The target is a bacterial RNA-binding protein, or possibly one domain of it: MMEVYINDDFIKLQQVLKLARLVDEGSQAKFVINEGLVKLNGNICTQRGKKVVPGDKVYYDGNTVTVLKK

The starting binder is a nanobody, numbered sequentially along its chain: QLQLVESGGGLVQPGGSLRLSCEASGFTVSRNLIGWYRQAPGKQRELVAYITSGGNIDYADSVKGRFTISRDNAKNTVYLQMNSLRPEDTAIYYCAKIVVSRGPNNRVYWGKGTPVTVSS

This is the structural model for those sequences.
Amino acid sequence: MMEVYINDDFIKLQQVLKLARLVDEGSQAKFVINEGLVKLNGNICTQRGKKVVPGDKVYYDGNTVTVLKK
Amino acid sequence: QLQLVESGGGLVQPGGSLRLSCEASGFTVSRNLIGWYRQAPGKQRELVAYITSGGNIDYADSVKGRFTISRDNAKNTVYLQMNSLRPEDTAIYYCAKIVVSRGPNNRVYWGKGTPVTVSS
């Protein structure tokens, strides 16, 4: 299980992937999100700017990332 | 030379089934991320199912429970079993190799597509 901790009330979906080190840069995040390879709370999400809040789960490439508040 | 050849499309009545095949050459399906996309008239191409090199499988919400992706490594072929077909599944279906890499080389290699029409 992977976890990402944020200071704010939300974080953008593309940043979750970067913080979890599942992608290296914004261009890779944009690609995998746009292609429909990423799920937010079990549903495909193609919006890389989607607001992700503590308690949300992001799935990509066999990994589930839980977003949590510091 | 990298090639993906889809087959198995056709005309089918609602509630029917089709099995699509994608034969690959120039690369090994078992070592790659392979997906099935579809494009309905007037809509953008969408990913409906994929299988990773590690064997992880996933589906778009609209097809989950009705479509099954699988692969036969000996035949270097990926399949899409489509059951309980609906008119909304009418589209050209494309097999694709999806390359996810660091830097600028993220890319989708498309097959030529196989048309599927679901109509009474």
């Amino acid at each position: 299980m992977m976890e990402v901790y944020i200071n704010d009330d939300f974080i953008k979906l593309q940043q979750v992937l970067k913080l979890a080190r599942l992608v290296d840069e914004g261009s890779q995040a944009k690609f995998v999100i746009n292609e429909g390879l990423v799920k937010l709370n079990g549903n495909i999400c193609t919006q890389r700017g989607k607001k992700v809040v503590p308690g949300d789960k992001v799935y990509y490439d066999g990994n589930t990332v839980t977003v949590l508040k510091k | 030379q990298l090639q993906l050849v889809e087959s198995g499309g056709g005309l089918v009545q609602p509630g029917g089934s089709l099995r699509l095949s994608c034969e690959a050459s120039g690369f090994t399906v078992s070592r790659n991320l392979i997906g099935w996309y579809r494009q309905a008239p007037g809509k953008q191409r969408e990913l409906v199912a994929y299988i990773t090199s590690g064997g992880n499988i996933d589906y778009a919400d609209s097809v989950k429970g009705r479509f099954t992706i699988s692969r036969d490594n000996a035949k270097n072929t990926v399949y899409l079993q489509m059951n309980s077909l609906r008119p909304e599944d009418t589209a050209i279906y494309y097999c694709a190799k999806i390359v996810v890499s660091r830097g600028p080389n993220n890319r989708v290699y498309w097959g030529k597509g196989t048309p599927v029409t679901v109509s009474s």

All structures and binding changes here are computed predictions, not experimental observations.

The first round swaps R107→M in the binder's CDR3, and predicted binding is weaker. R107 only grazes target F31, and the methionine variant cannot be placed reliably on the target, so the contacts leave the loss unexplained.

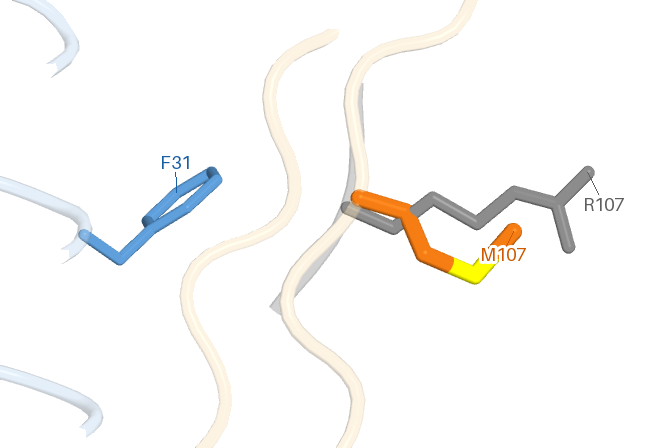
R107→M beside target F31, with the old side chain in gray, the new one in orange and the target in blue. Throughout, dashed lines are the polar contacts of just the one model drawn; a bond that most other predictions lack is treated as absent in the text.

With R107→K at the same position, the design ranks about level with the start, which remains the best design so far. Lysine brushes target F31 just as arginine does. Since methionine falls short, a positive charge may be what matters here.

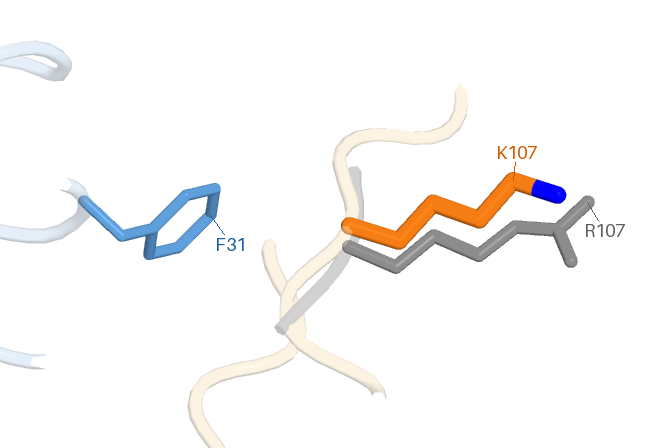
R107→K next to target F31.

Next comes S101→A, also in CDR3, and predicted affinity rises. Both residues hydrogen-bond to target Q28 through the backbone, so that bond does not need the serine hydroxyl. Nearby, binder G103 gains a backbone hydrogen bond to target S27, which suggests that alanine helps the loop settle against the target helix. A101 is carried forward.

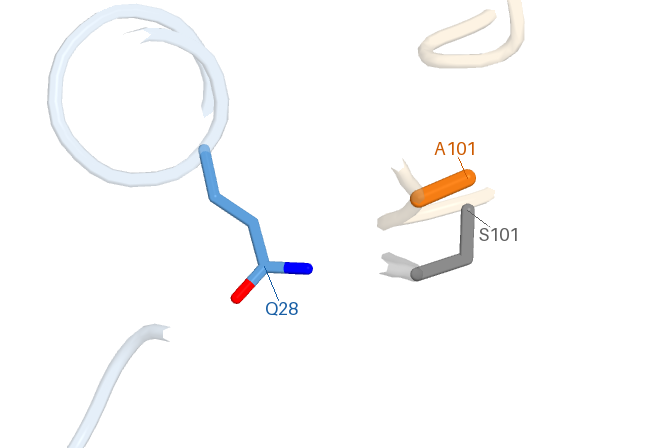
S101→A with target Q28.

Round four pairs S30→G in CDR1 with D58→V in CDR2, and the design ranks higher. Binder position 30 has no lasting contact with the target in either form. At 58, aspartate forms a salt bridge with target K39, whereas valine gives up the charge and nestles against K39, I44 and Y59 of the target, side chains that all offer nonpolar surface.

The surrounding contacts shift too. In the framework, binder L47 moves from target L37 to G36 and I44, and binder Y37 gains a hydrogen bond to the backbone of target E35. Binder Y59 loses its backbone bond to target K39. This round cannot divide the credit between the swaps, and both are kept.

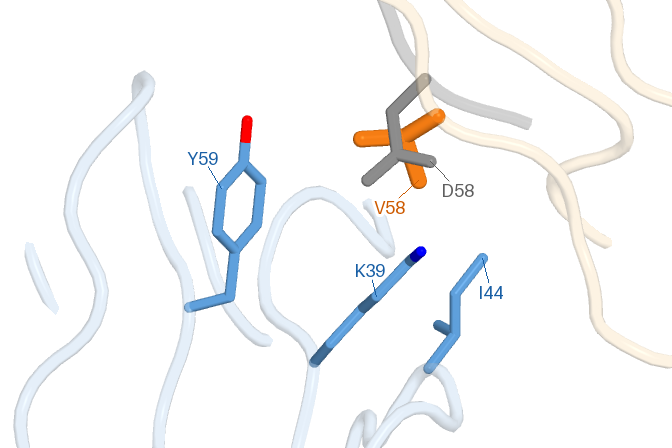
D58→V among target K39, I44 and Y59.

V99→M and A101→N go into CDR3 together, and predicted binding is much weaker. Beforehand, V99 lies at the edge of target F31 and A101 makes its backbone bond to target Q28. The variant has no dependable modelled complex. Either larger side chain could disturb the loop, and neither is retained.

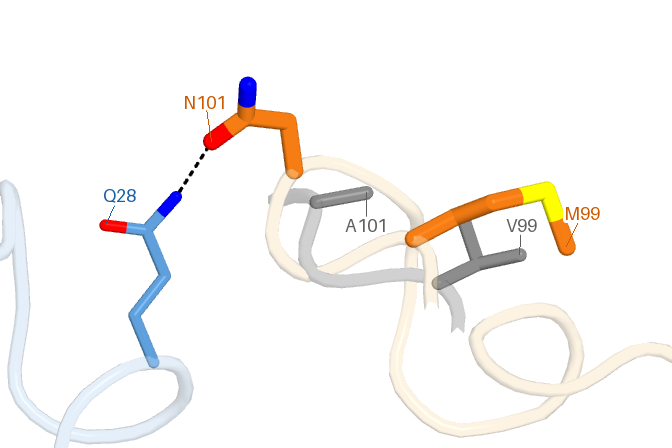
A101→N and V99→M, shown with target Q28.

Round six makes the swap V58→D, and predicted affinity falls. The salt bridge to target K39 returns, as does the backbone bond from binder Y59, but position 58 no longer rests on target I44 and Y59. Binder L47 slides back to target L37, and binder Y37 loses its bond to the backbone of target E35. Because G30 is unchanged, this isolates position 58: valine is preferred, probably because nonpolar packing is worth more here than a charge pair that must compete with water. V58 stays.

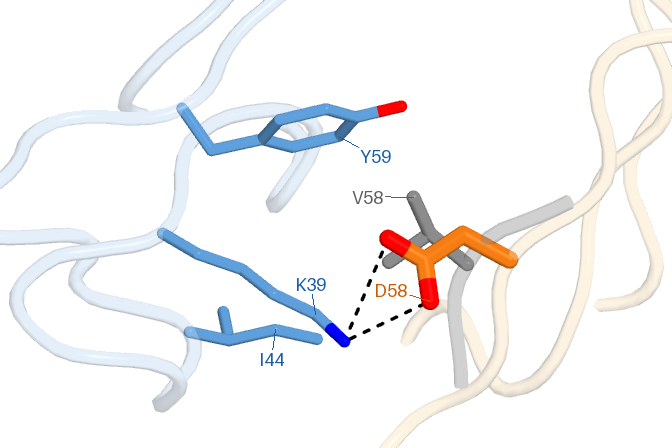
V58→D with target K39, I44 and Y59.

When CDR2 takes N56→L, predicted binding is stronger. Asparagine only skims target Y59 and G62, while leucine lies against target D61. Leucine cannot pair with that residue's charge, so the benefit may come from a closer fit to the target loop. Binder Y59 also recovers its backbone bond to target K39, although binder L33 eases off target L37 and binder Y37 gives up a hydrogen bond to target E35, keeping the one to its backbone. L56 joins the best design so far.

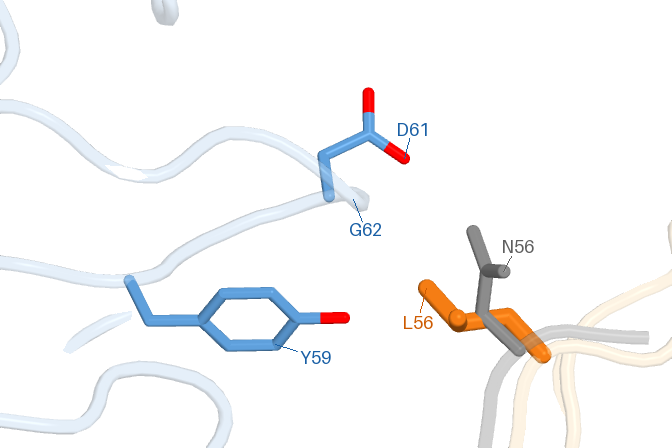
N56→L near target Y59, D61 and G62.

Round eight tries V108→Y in CDR3, and the design ranks far lower. Valine fits against F31 and E35, a turn apart on the target helix. No trustworthy placement emerges for the tyrosine variant, but a plausible reading is that its ring is too large for that space.

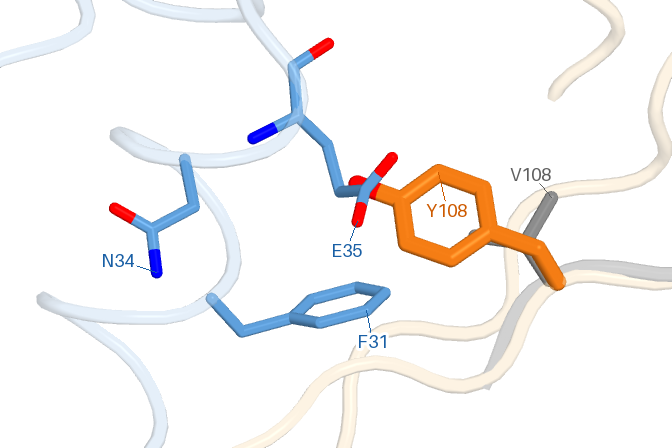
V108→Y laid onto the earlier design's pose, with target F31, N34 and E35.

After R102→Y, also in CDR3, predicted affinity falls sharply. Arginine forms a salt bridge with target D24, which a neutral tyrosine cannot reproduce. The lost charge pair is a likely cause, though how this variant would sit on the target is uncertain.

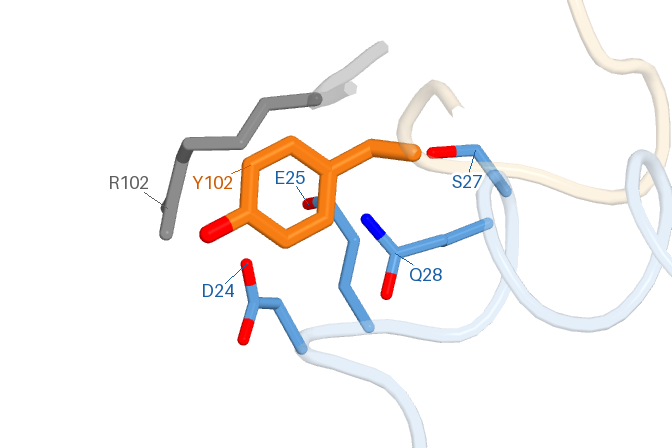
R102→Y superimposed on the earlier design's pose, with target D24, E25, S27 and Q28.

Back in CDR2, L56→H ranks lower than the best design so far. Histidine leans on target G62 instead of D61, and binder Y59 loses its backbone bond to target K39. Binder Y37 trades packing against target E35 for a hydrogen bond, and V58 renews contact with target I44 and Y59. Leucine outranks both polar residues tried at 56, perhaps because it alone settles against target D61.

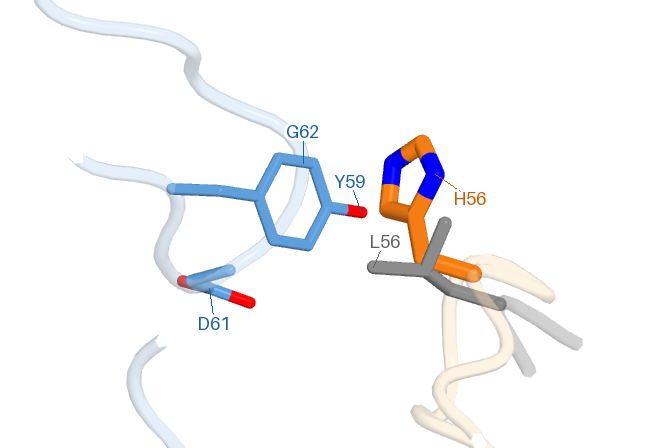
L56→H beside target Y59, D61 and G62.

Round eleven combines G103→S and N106→L in CDR3, and predicted binding is far weaker. In the best design so far, G103 makes backbone hydrogen bonds to target E25 and S27, and N106 rests on target F31. Serine could restrict the loop's shape, or leucine could fit poorly at F31. With paired swaps and no reliable structure, the cause stays open.

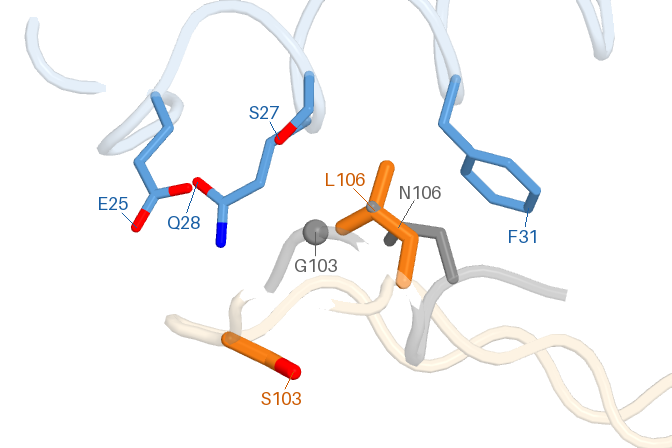
N106→L and G103→S with target E25, S27, Q28 and F31.

The swap R107→Y brings a large fall in predicted affinity. Tyrosine, like arginine, has only glancing contact with target F31, so the contacts do not account for it. Lysine holds level here while neutral methionine and tyrosine both lose ground, which is consistent with a role for positive charge.

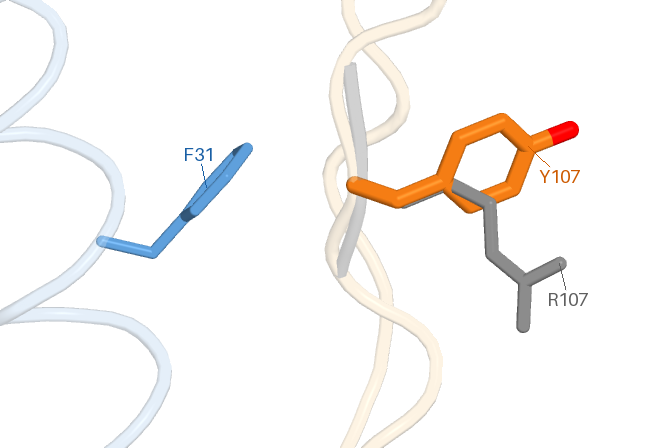
R107→Y alongside target F31.

With L33→I in CDR1 and N106→Y in CDR3, the design ranks much lower. By now L33 is only lightly in touch with target L37, while N106 sits against target F31. The variant's binding position is unresolved. Both rounds that enlarge N106 fare badly, hinting at limited room, but each includes another swap that could be responsible.

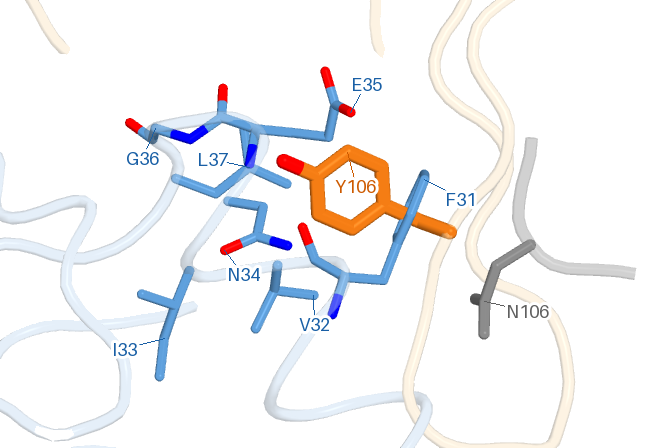
N106→Y laid onto the earlier design's pose, with target residues F31 through L37.

Round fourteen makes G103→N alone, and predicted binding is weaker. Asparagine keeps the backbone hydrogen bond to target E25 but loses the one to S27. Glycine allows backbone angles that are costly for most residues, and the loop may need that freedom to reach both partners.

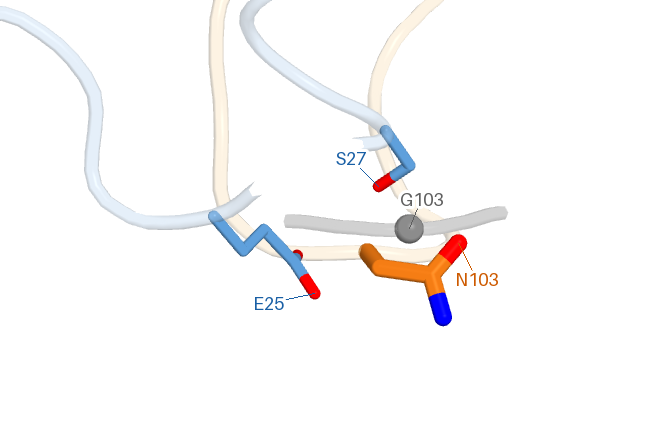
G103→N with target E25 and S27.

Predicted affinity falls steeply with V99→F in CDR3. Neither side chain does more than brush target F31. The differences appear in the framework, where binder L47 loses target I44 and binder Y37 exchanges packing on target E35 for a hydrogen bond. Extra bulk at 99 may shift how the binder sits, an inference that also fits the earlier round containing methionine there.

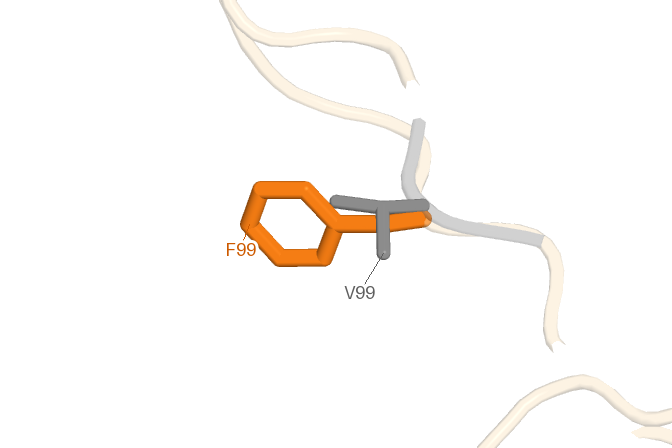
V99→F, with no target residue close enough to be drawn.

Round sixteen introduces R102→M, and the design ranks far below the best design so far. Methionine is long and flexible like arginine but has no charge to offer target D24. This variant cannot be positioned with confidence either. Taken with tyrosine, it suggests that size alone does not replace the salt bridge.

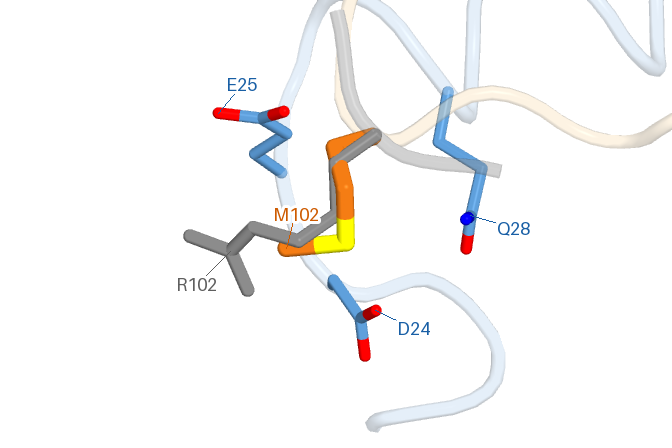
R102→M overlaid on the earlier design's pose, with target D24, E25 and Q28.

With N105→G in CDR3, predicted binding is weaker. Neither residue holds a steady contact with the target, so the interface offers no direct explanation. Glycine may make the loop too flexible, and N105 is retained.

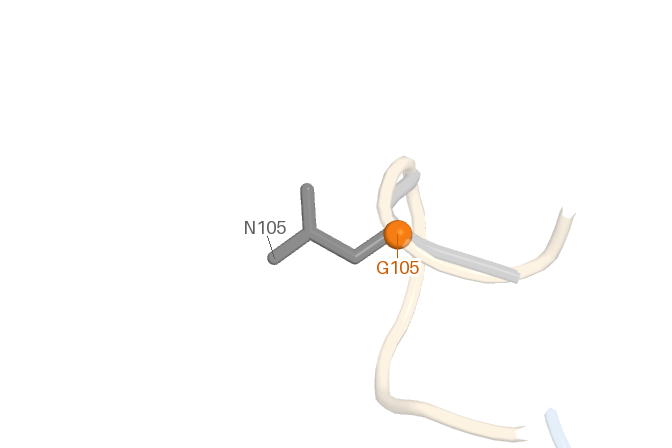
N105→G, with no target residue near enough to show.

The best design overall carries S30→G, N56→L, D58→V and S101→A. It ranks far higher than the start, and its interface is predicted with confidence. Its sequence is: QLQLVESGGGLVQPGGSLRLSCEASGFTVGRNLIGWYRQAPGKQRELVAYITSGGLIVYADSVKGRFTISRDNAKNTVYLQMNSLRPEDTAIYYCAKIVVARGPNNRVYWGKGTPVTVSS

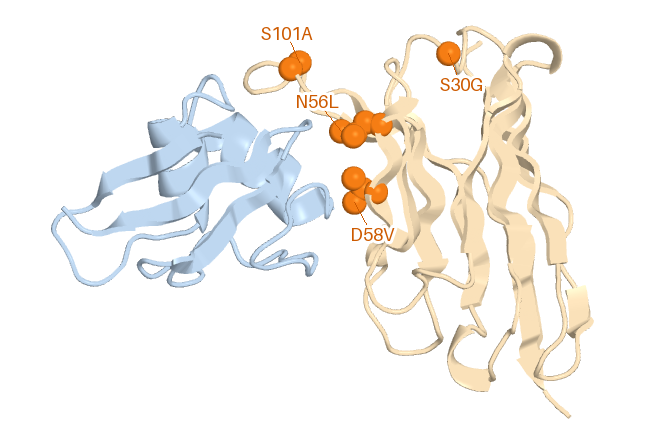
The whole final complex, with the target in pale blue, the binder in pale orange and the side chains that differ from the start as orange spheres.

The predictions favor a binder whose CDR3 covers the target helix around F31 with modestly sized, mostly nonpolar side chains: I98, V100, N106 and V108. The same loop does best with arginine at 102 to pair with target D24, and with alanine at 101 and glycine at 103, where backbone hydrogen bonds reach target Q28, E25 and S27. Position 107 favors arginine or lysine despite making little contact.

Outside CDR3, binder Y37, L47, Y50 and Y59 hold the target surface formed by E35, G36, L37, K39 and I44. In CDR2 the predictions prefer aliphatic side chains, with leucine at 56 against target D61 and valine over aspartate at 58, although valine's own contacts vary between designs. They disfavor neutral replacements at 102 or 107, aromatic bulk at 99 or 108, asparagine at 103 and glycine at 105. Larger residues at 106 also look risky, though that evidence comes only from paired swaps.